A tyrosine on one strand of the target, a bacterial Imm33-like domain-containing protein, lies where side chains from the first and third helices of a 94-residue minibinder come together.

Target sequence: MEDSEVIRKQRTVCHRYSARFEPAAAGLKVGIARNVREGILPINGLRHPPAGNTTGWYIWAGEELSEDPDFFYPLHVEHLGEWCPEVLRFLGLPPGWRFLIAGDYEDAWEDQSLIDV

Starting binder sequence: GLTPAEREHARQLYMVAEILVRRLDRLAEAVEMTPAERRAREEAIAEWRRRKGGWEELSARERERIYRRLRDAVSALQMKLFKRVYKDPAAHLQ

Here is the predicted structure of the unmutated complex.
Amino acid sequence: MEDSEVIRKQRTVCHRYSARFEPAAAGLKVGIARNVREGILPINGLRHPPAGNTTGWYIWAGEELSEDPDFFYPLHVEHLGEWCPEVLRFLGLPPGWRFLIAGDYEDAWEDQSLIDV
Amino acid sequence: GLTPAEREHARQLYMVAEILVRRLDRLAEAVEMTPAERRAREEAIAEWRRRKGGWEELSARERERIYRRLRDAVSALQMKLFKRVYKDPAAHLQ
Repeated sequence: MEDSEVIRKQRTVCHRYSARFEPAAAGLKVGIARNVREGILPINGLRHPPAGNTTGWYIWAGEELSEDPDFFYPLHVEHLGEWCPEVLRFLGLPPGWRFLIAGDYEDAWEDQSLIDV
Repeated sequence: GLTPAEREHARQLYMVAEILVRRLDRLAEAVEMTPAERRAREEAIAEWRRRKGGWEELSARERERIYRRLRDAVSALQMKLFKRVYKDPAAHLQ
């Protein structure tokens, strides 16, 4: 139930924002900041083009994106629900997309600079 | 006027907008801005400060537009910071 429920929610988010659906495979990695577990708002995500074993997703919490090169840790998608279940529904958004969530508020948008790297 | 759901949405967006203004101030200290980026930041903050006192009296479309100006200004500066720290983001997570 949880895998098909997550996919259903991902398709719903993609439809809501008029984005194509490009799932992030369970065995691939995201970059995730430890601060997503701290209750800090907002939760932010952005998706670079995937390469190697990555989905291209980077996920963090709070007001600042840290300059520390170790700020993001690699985490397989299959474990993301244990860290930050509230982002799972956004992971089907394609490369070039960003999201922001704060409580019940959500936004997702395309950022071309992610593709023009 | 607003339904309870509309009021809650407006309140949440107000909270996000205030966070984005603080983020813009910190980013302005962290990255070198072009003149266009400086203007975009200044104009987004000025409009927010001018309109936030009557926030619930704005239309939903106007609130979203003000939020989007802040969001886009933040996004431009955040990408400068991200690219500086993570020149090859995919390789970083390998």

Every structure and every verdict on binding here comes from computation, not from experiment. Each mutant is built on the current lead, the best design up to that point, and compared with it. Substitutions are always in the binder.

What does P89L, near the end of helix 3, do to the starting design?

Result: Predicted affinity increases. Pro89 rests against the target's His48 and Tyr58, with a backbone hydrogen bond to Tyr58. Leucine gives up that bond and His48 to lie against Tyr58 and Phe72, and its larger nonpolar side chain probably suits these aromatic rings. Nearby contacts also shift, with binder Met79 reaching target His48 and Ser113. This mutant becomes the current lead.

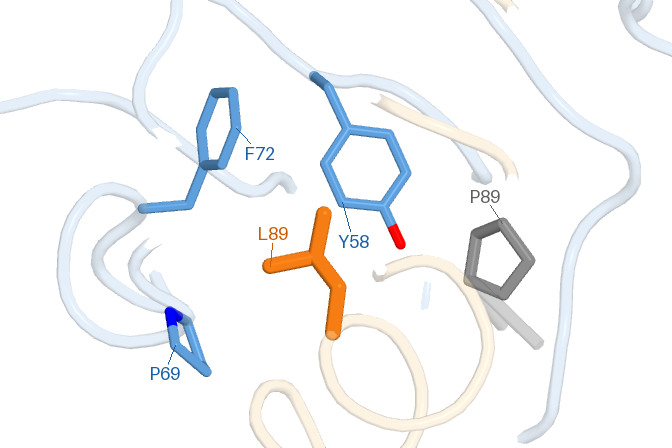
P89L near target Tyr58, Pro69 and Phe72, with the old binder overlaid on the new pose, the old side chain gray, the new one orange and target residues blue. Throughout, dashed lines are the polar contacts of just the one model drawn; a bond that most other predictions lack is treated as absent in the text.

How does R22T, in helix 1, compare with the current lead?

Result: Computed binding is about the same. Arg22 forms a salt bridge with the target's Glu63, whereas the short threonine finds no lasting partner. That charge pair appears to add little by itself. The current lead keeps arginine.

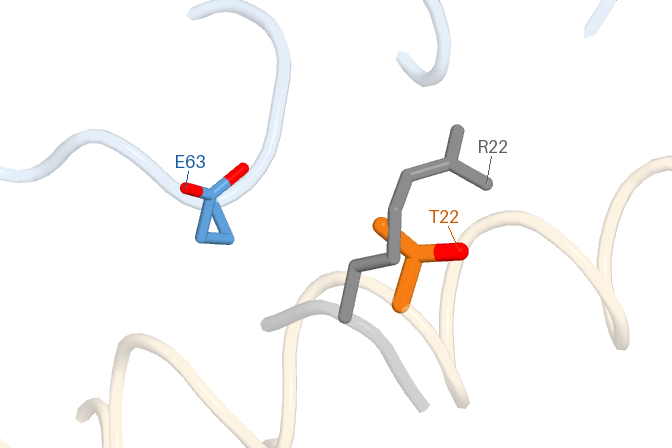
R22T beside target Glu63.

What follows from V16S+M79S, which puts a serine in each of helices 1 and 3?

Result: The modelled interaction gets much weaker. Val16 sits against target Leu100, which serine only grazes. Met79 covers target His48, Ser113 and Leu114, while Ser79 instead hydrogen-bonds to Asp111 and Ser113. The new polar bonds seem a poor exchange for nonpolar packing, though the loss cannot be assigned to either substitution alone. Neither is kept.

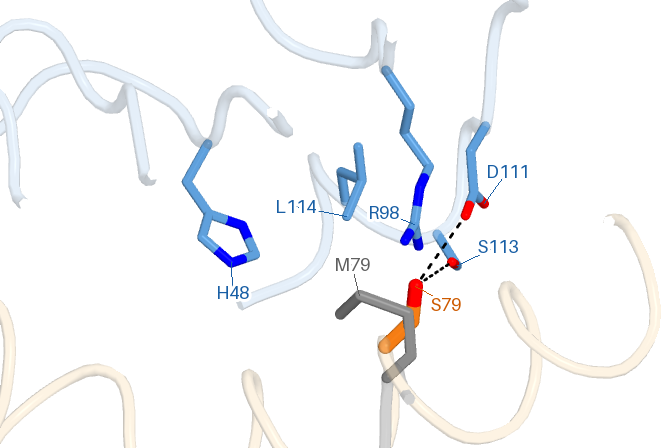
M79S among target His48, Arg98, Asp111, Ser113 and Leu114.

How does the binder fare with F82I+K83R, at adjacent positions in helix 3?

Result: The pair is expected to enhance affinity. Phe82 touches target Leu46, Tyr58, Trp60, Leu65 and Phe72, of which isoleucine retains only Leu65. Lys83 hardly reaches target Ser113 and Asp116, but arginine hydrogen-bonds to the backbone of both. Those bonds may outweigh the lost packing, although neither substitution is tested alone. Both enter the current lead.

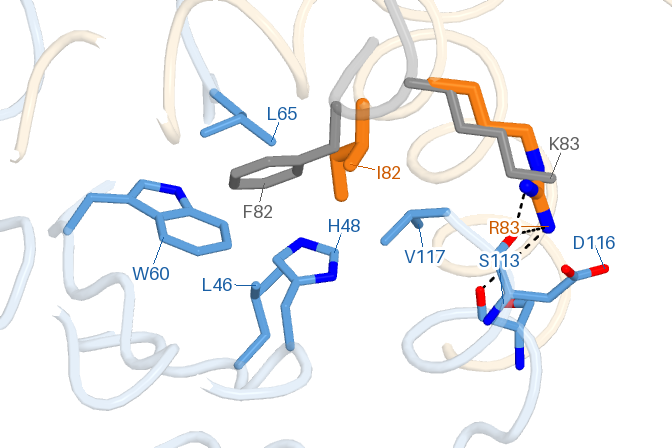
F82I+K83R with target Leu46, His48, Trp60, Leu65, Ser113, Asp116 and Val117.

What is the effect of L13W, in helix 1?

Result: Computed binding goes down sharply. Both leucine and tryptophan lean on target Tyr105, and the mutant loses the hydrogen bond from binder Gln12 to that tyrosine's backbone. R22T loses the same bond without penalty, so the contacts do not explain the drop. The bulky indole may simply fit poorly. Leu13 stays.

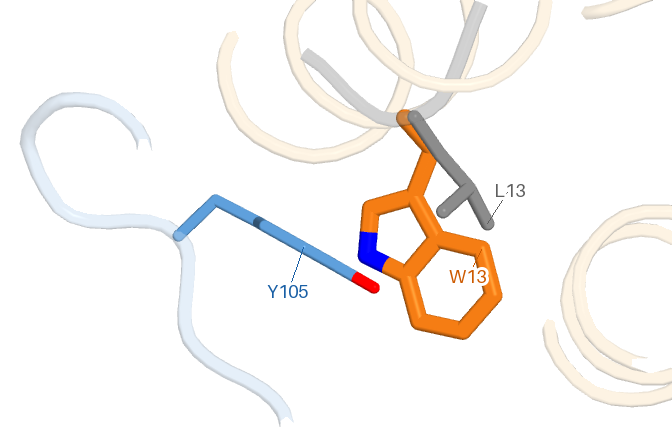
L13W next to target Tyr105.

Where does I19V+E64K, spanning helices 1 and 3, rank?

Result: Predicted affinity is essentially unchanged. Valine preserves the contacts of Ile19 with target Pro42 and Glu63, suggesting that a smaller branched side chain suffices. The binder's Glu64 only skims target Tyr105, and lysine there has no steady partner, so the charge reversal lies largely outside the interface. The pair is not carried forward.

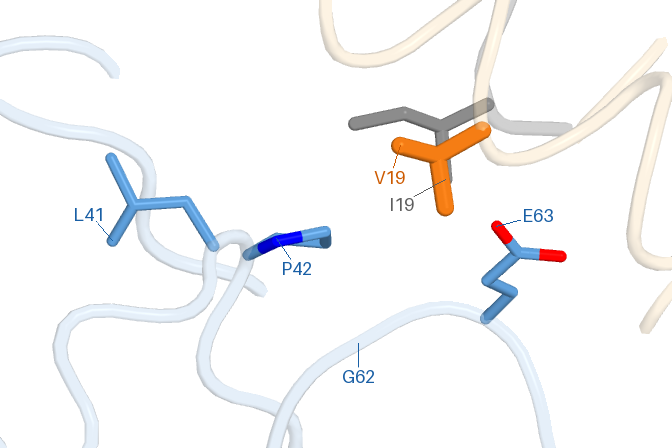
I19V near target Leu41, Pro42, Gly62 and Glu63.

Does H9N, early in helix 1, alter the prediction?

Result: The modelled interaction stays about as strong. His9 lies against target Tyr105, while the smaller asparagine scarcely meets it. This ring contact therefore looks dispensable. The current lead is unchanged.

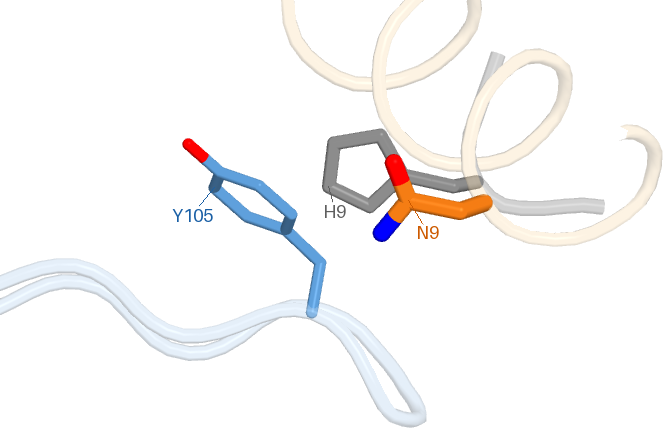
H9N beside target Tyr105.

What happens when L89P returns proline to helix 3, now alongside Ile82 and Arg83?

Result: The mutant is less likely to bind, by the model. Proline recovers its contact with target His48 and the backbone hydrogen bond to Tyr58, but forfeits leucine's packing against Tyr58 and Phe72. This agrees with P89L and suggests that covering the aromatic rings is worth more than the bond. Leu89 is retained.

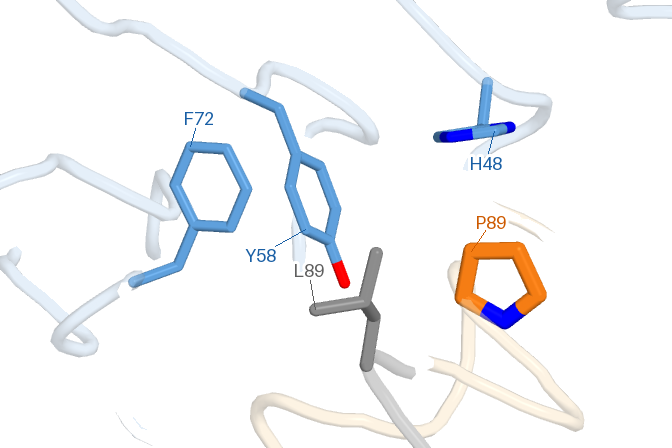
L89P with target His48, Tyr58 and Phe72.

How does the interface respond to Q78Y, in helix 3?

Result: Predicted affinity decreases greatly. Gln78 hydrogen-bonds to target Arg98, and tyrosine trades that bond for contact with target Leu46, Trp60 and Leu65. The ring may crowd the site or leave the charged arginine without a polar partner, costs that added hydrophobic contact need not repay. Gln78 remains.

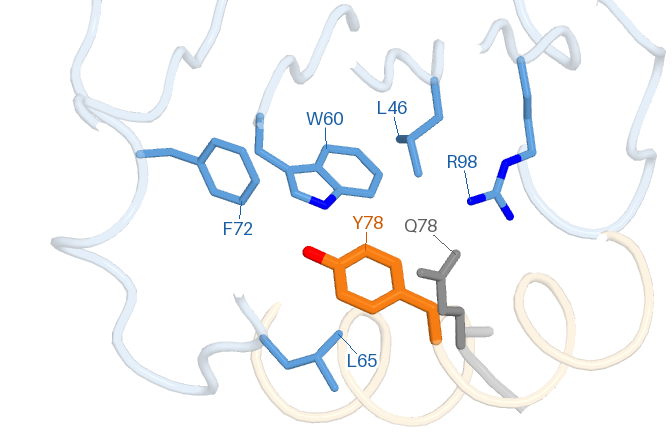
Q78Y among target Leu46, Trp60, Leu65, Phe72 and Arg98.

What comes of H9F, which places a nonpolar ring in helix 1?

Result: Computed binding holds roughly level. Phenylalanine rests on target Tyr105 just as histidine does. With histidine, asparagine and phenylalanine all ranking alike, position 9 appears tolerant of both size and polarity. The current lead keeps His9.

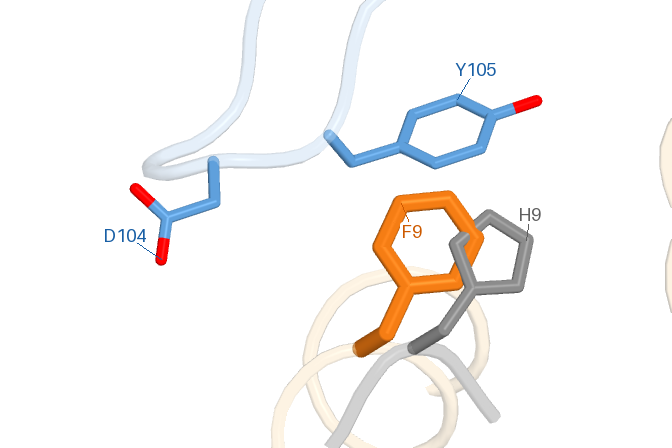
H9F near target Asp104 and Tyr105.

What does L89A+L93Q do at the end of helix 3?

Result: It is expected to reduce affinity by a wide margin. Alanine loses the hold of Leu89 on target Tyr58 and Phe72. Leu93 fits against target Gly31, Thr54, Tyr58 and Pro74 and makes a backbone hydrogen bond to Lys29, whereas glutamine merely brushes Asn53 and Thr54. The leucines probably anchor this end together, though their shares cannot be separated here. Both stay.

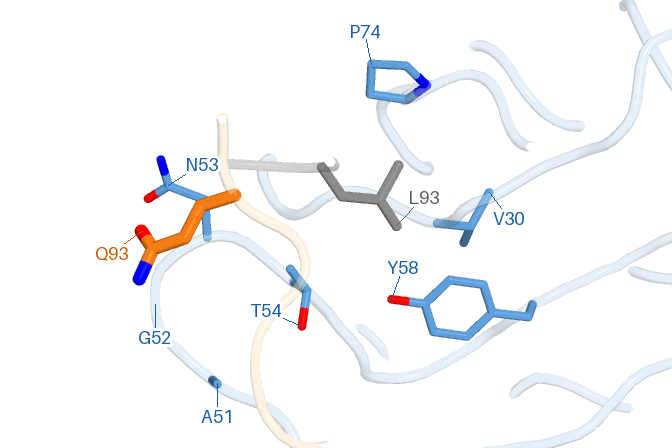
L93Q with target residues including Asn53, Thr54, Tyr58 and Pro74.

How does Y86L, also in helix 3, turn out?

Result: The modelled interaction gets weaker. In the current lead, Tyr86 touches target His48 and Val117, while leucine makes no consistent contact. Binder Arg83 also loses its bond to the backbone of target Asp116. The reach and flat face of tyrosine seem to matter, and it is kept.

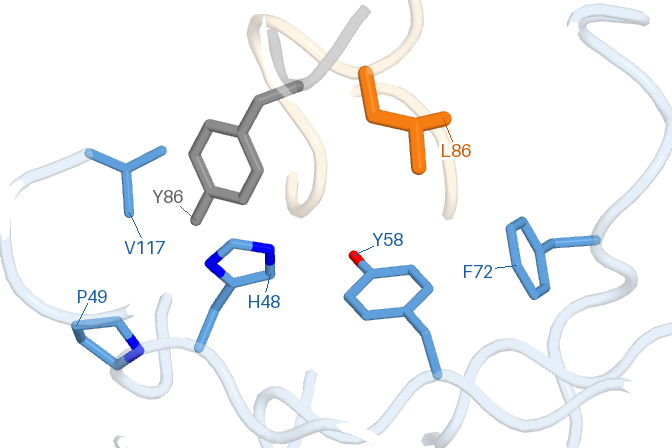
Y86L amid target His48, Pro49, Tyr58, Phe72 and Val117.

What is the outcome of R23M, in helix 1?

Result: Computed binding goes up. Arg23 hydrogen-bonds to target Asn44 and to the backbone of Gly62 and Glu63. Methionine drops these bonds, stays against Glu63 and adds contact with target Pro42. A flexible nonpolar chain plausibly suits the proline ring and avoids the cost of partly burying a charge. Along the helix, binder Met15 gains target Ala102, and binder Val16 moves from target Leu100 to Tyr105. Met23 joins the current lead.

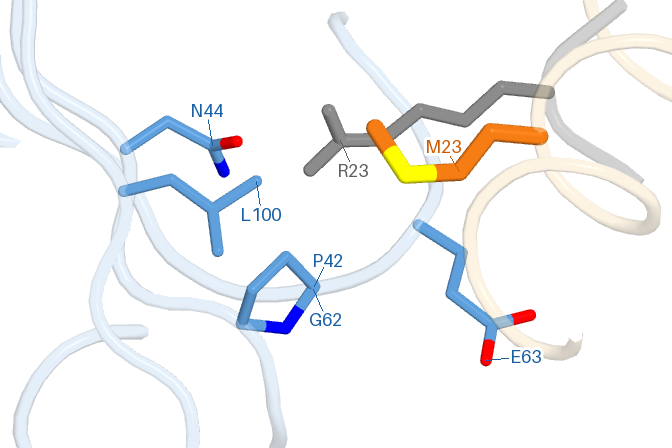
R23M with target Pro42, Asn44, Gly62, Glu63 and Leu100.

How does M23H compare at that same position?

Result: This mutant is far less likely to bind, by the model. Histidine touches target Glu63 and hydrogen-bonds to its backbone, but lacks methionine's contact with Pro42. Contacts from binder Gln78, Arg83 and Asp88 lapse as well. Since arginine and histidine both form hydrogen bonds here and both trail methionine, nonpolar packing seems to count for more. Met23 is retained.

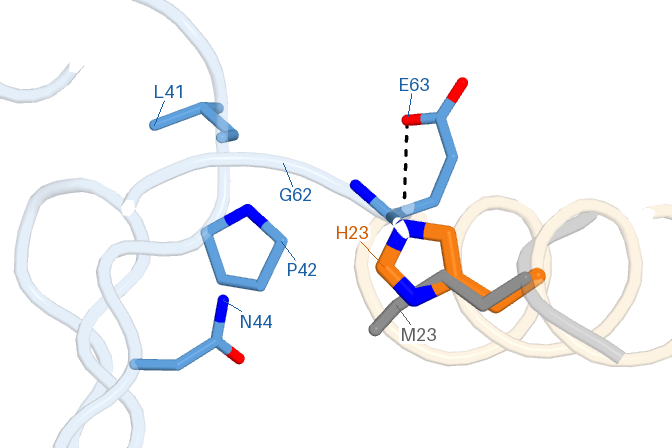
M23H near target Leu41, Pro42, Asn44, Gly62 and Glu63.

Does M15L, in helix 1, shift the ranking?

Result: Predicted affinity hardly moves. Met15 touches target Ala102, and leucine has no stable contact, so this small patch of packing probably contributes little. The substitution is not adopted.

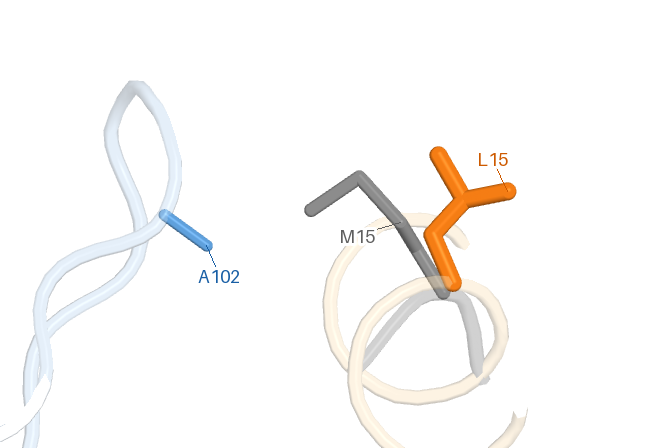
M15L beside target Ala102.

What effect does D88I have in helix 3?

Result: The mutant is about as likely to bind, by the model. Aspartate and isoleucine both sit against target Pro69, suggesting that this contact is indifferent to charge. The current lead keeps Asp88.

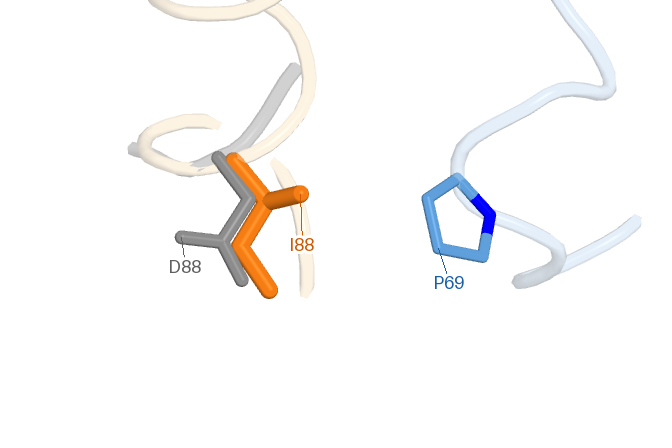
D88I next to target Pro69.

The best design overall carries R23M+F82I+K83R+P89L, and its predicted affinity is far higher than that of the starting binder.

Final binder sequence: GLTPAEREHARQLYMVAEILVRMLDRLAEAVEMTPAERRAREEAIAEWRRRKGGWEELSARERERIYRRLRDAVSALQMKLIRRVYKDLAAHLQ

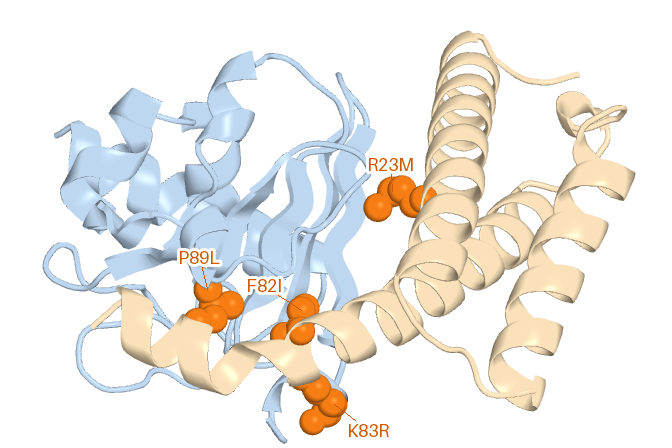
The whole final complex, with the target pale blue, the binder pale orange and the side chains that differ from the start as orange spheres.

Against this target, the predictions favor sizeable hydrophobic side chains at the end of the binder's helix 3. Leu89 and Leu93 cover the surface around target Tyr58, Phe72 and Pro74, while binder Tyr86 reaches target His48 and Val117. Earlier in that helix, they favor a polar Gln78 facing target Arg98, and the combination of Ile82 with Arg83, whose side chain can bond to the target's backbone. Binder Tyr67 and Arg71 pair with target Asp107, although no mutant tests their importance.

In helix 1, the predictions favor a flexible, nonpolar Met23 against target Pro42 and a moderately sized Leu13 against target Tyr105. Binder positions 9, 15, 19, 22, 64 and 88 tolerate the substitutions tried. The choices to avoid, by the model, are tryptophan at 13, histidine or arginine at 23, tyrosine at 78, leucine at 86, proline at 89, and small or polar replacements for the nonpolar pairs Val16 with Met79 and Leu89 with Leu93.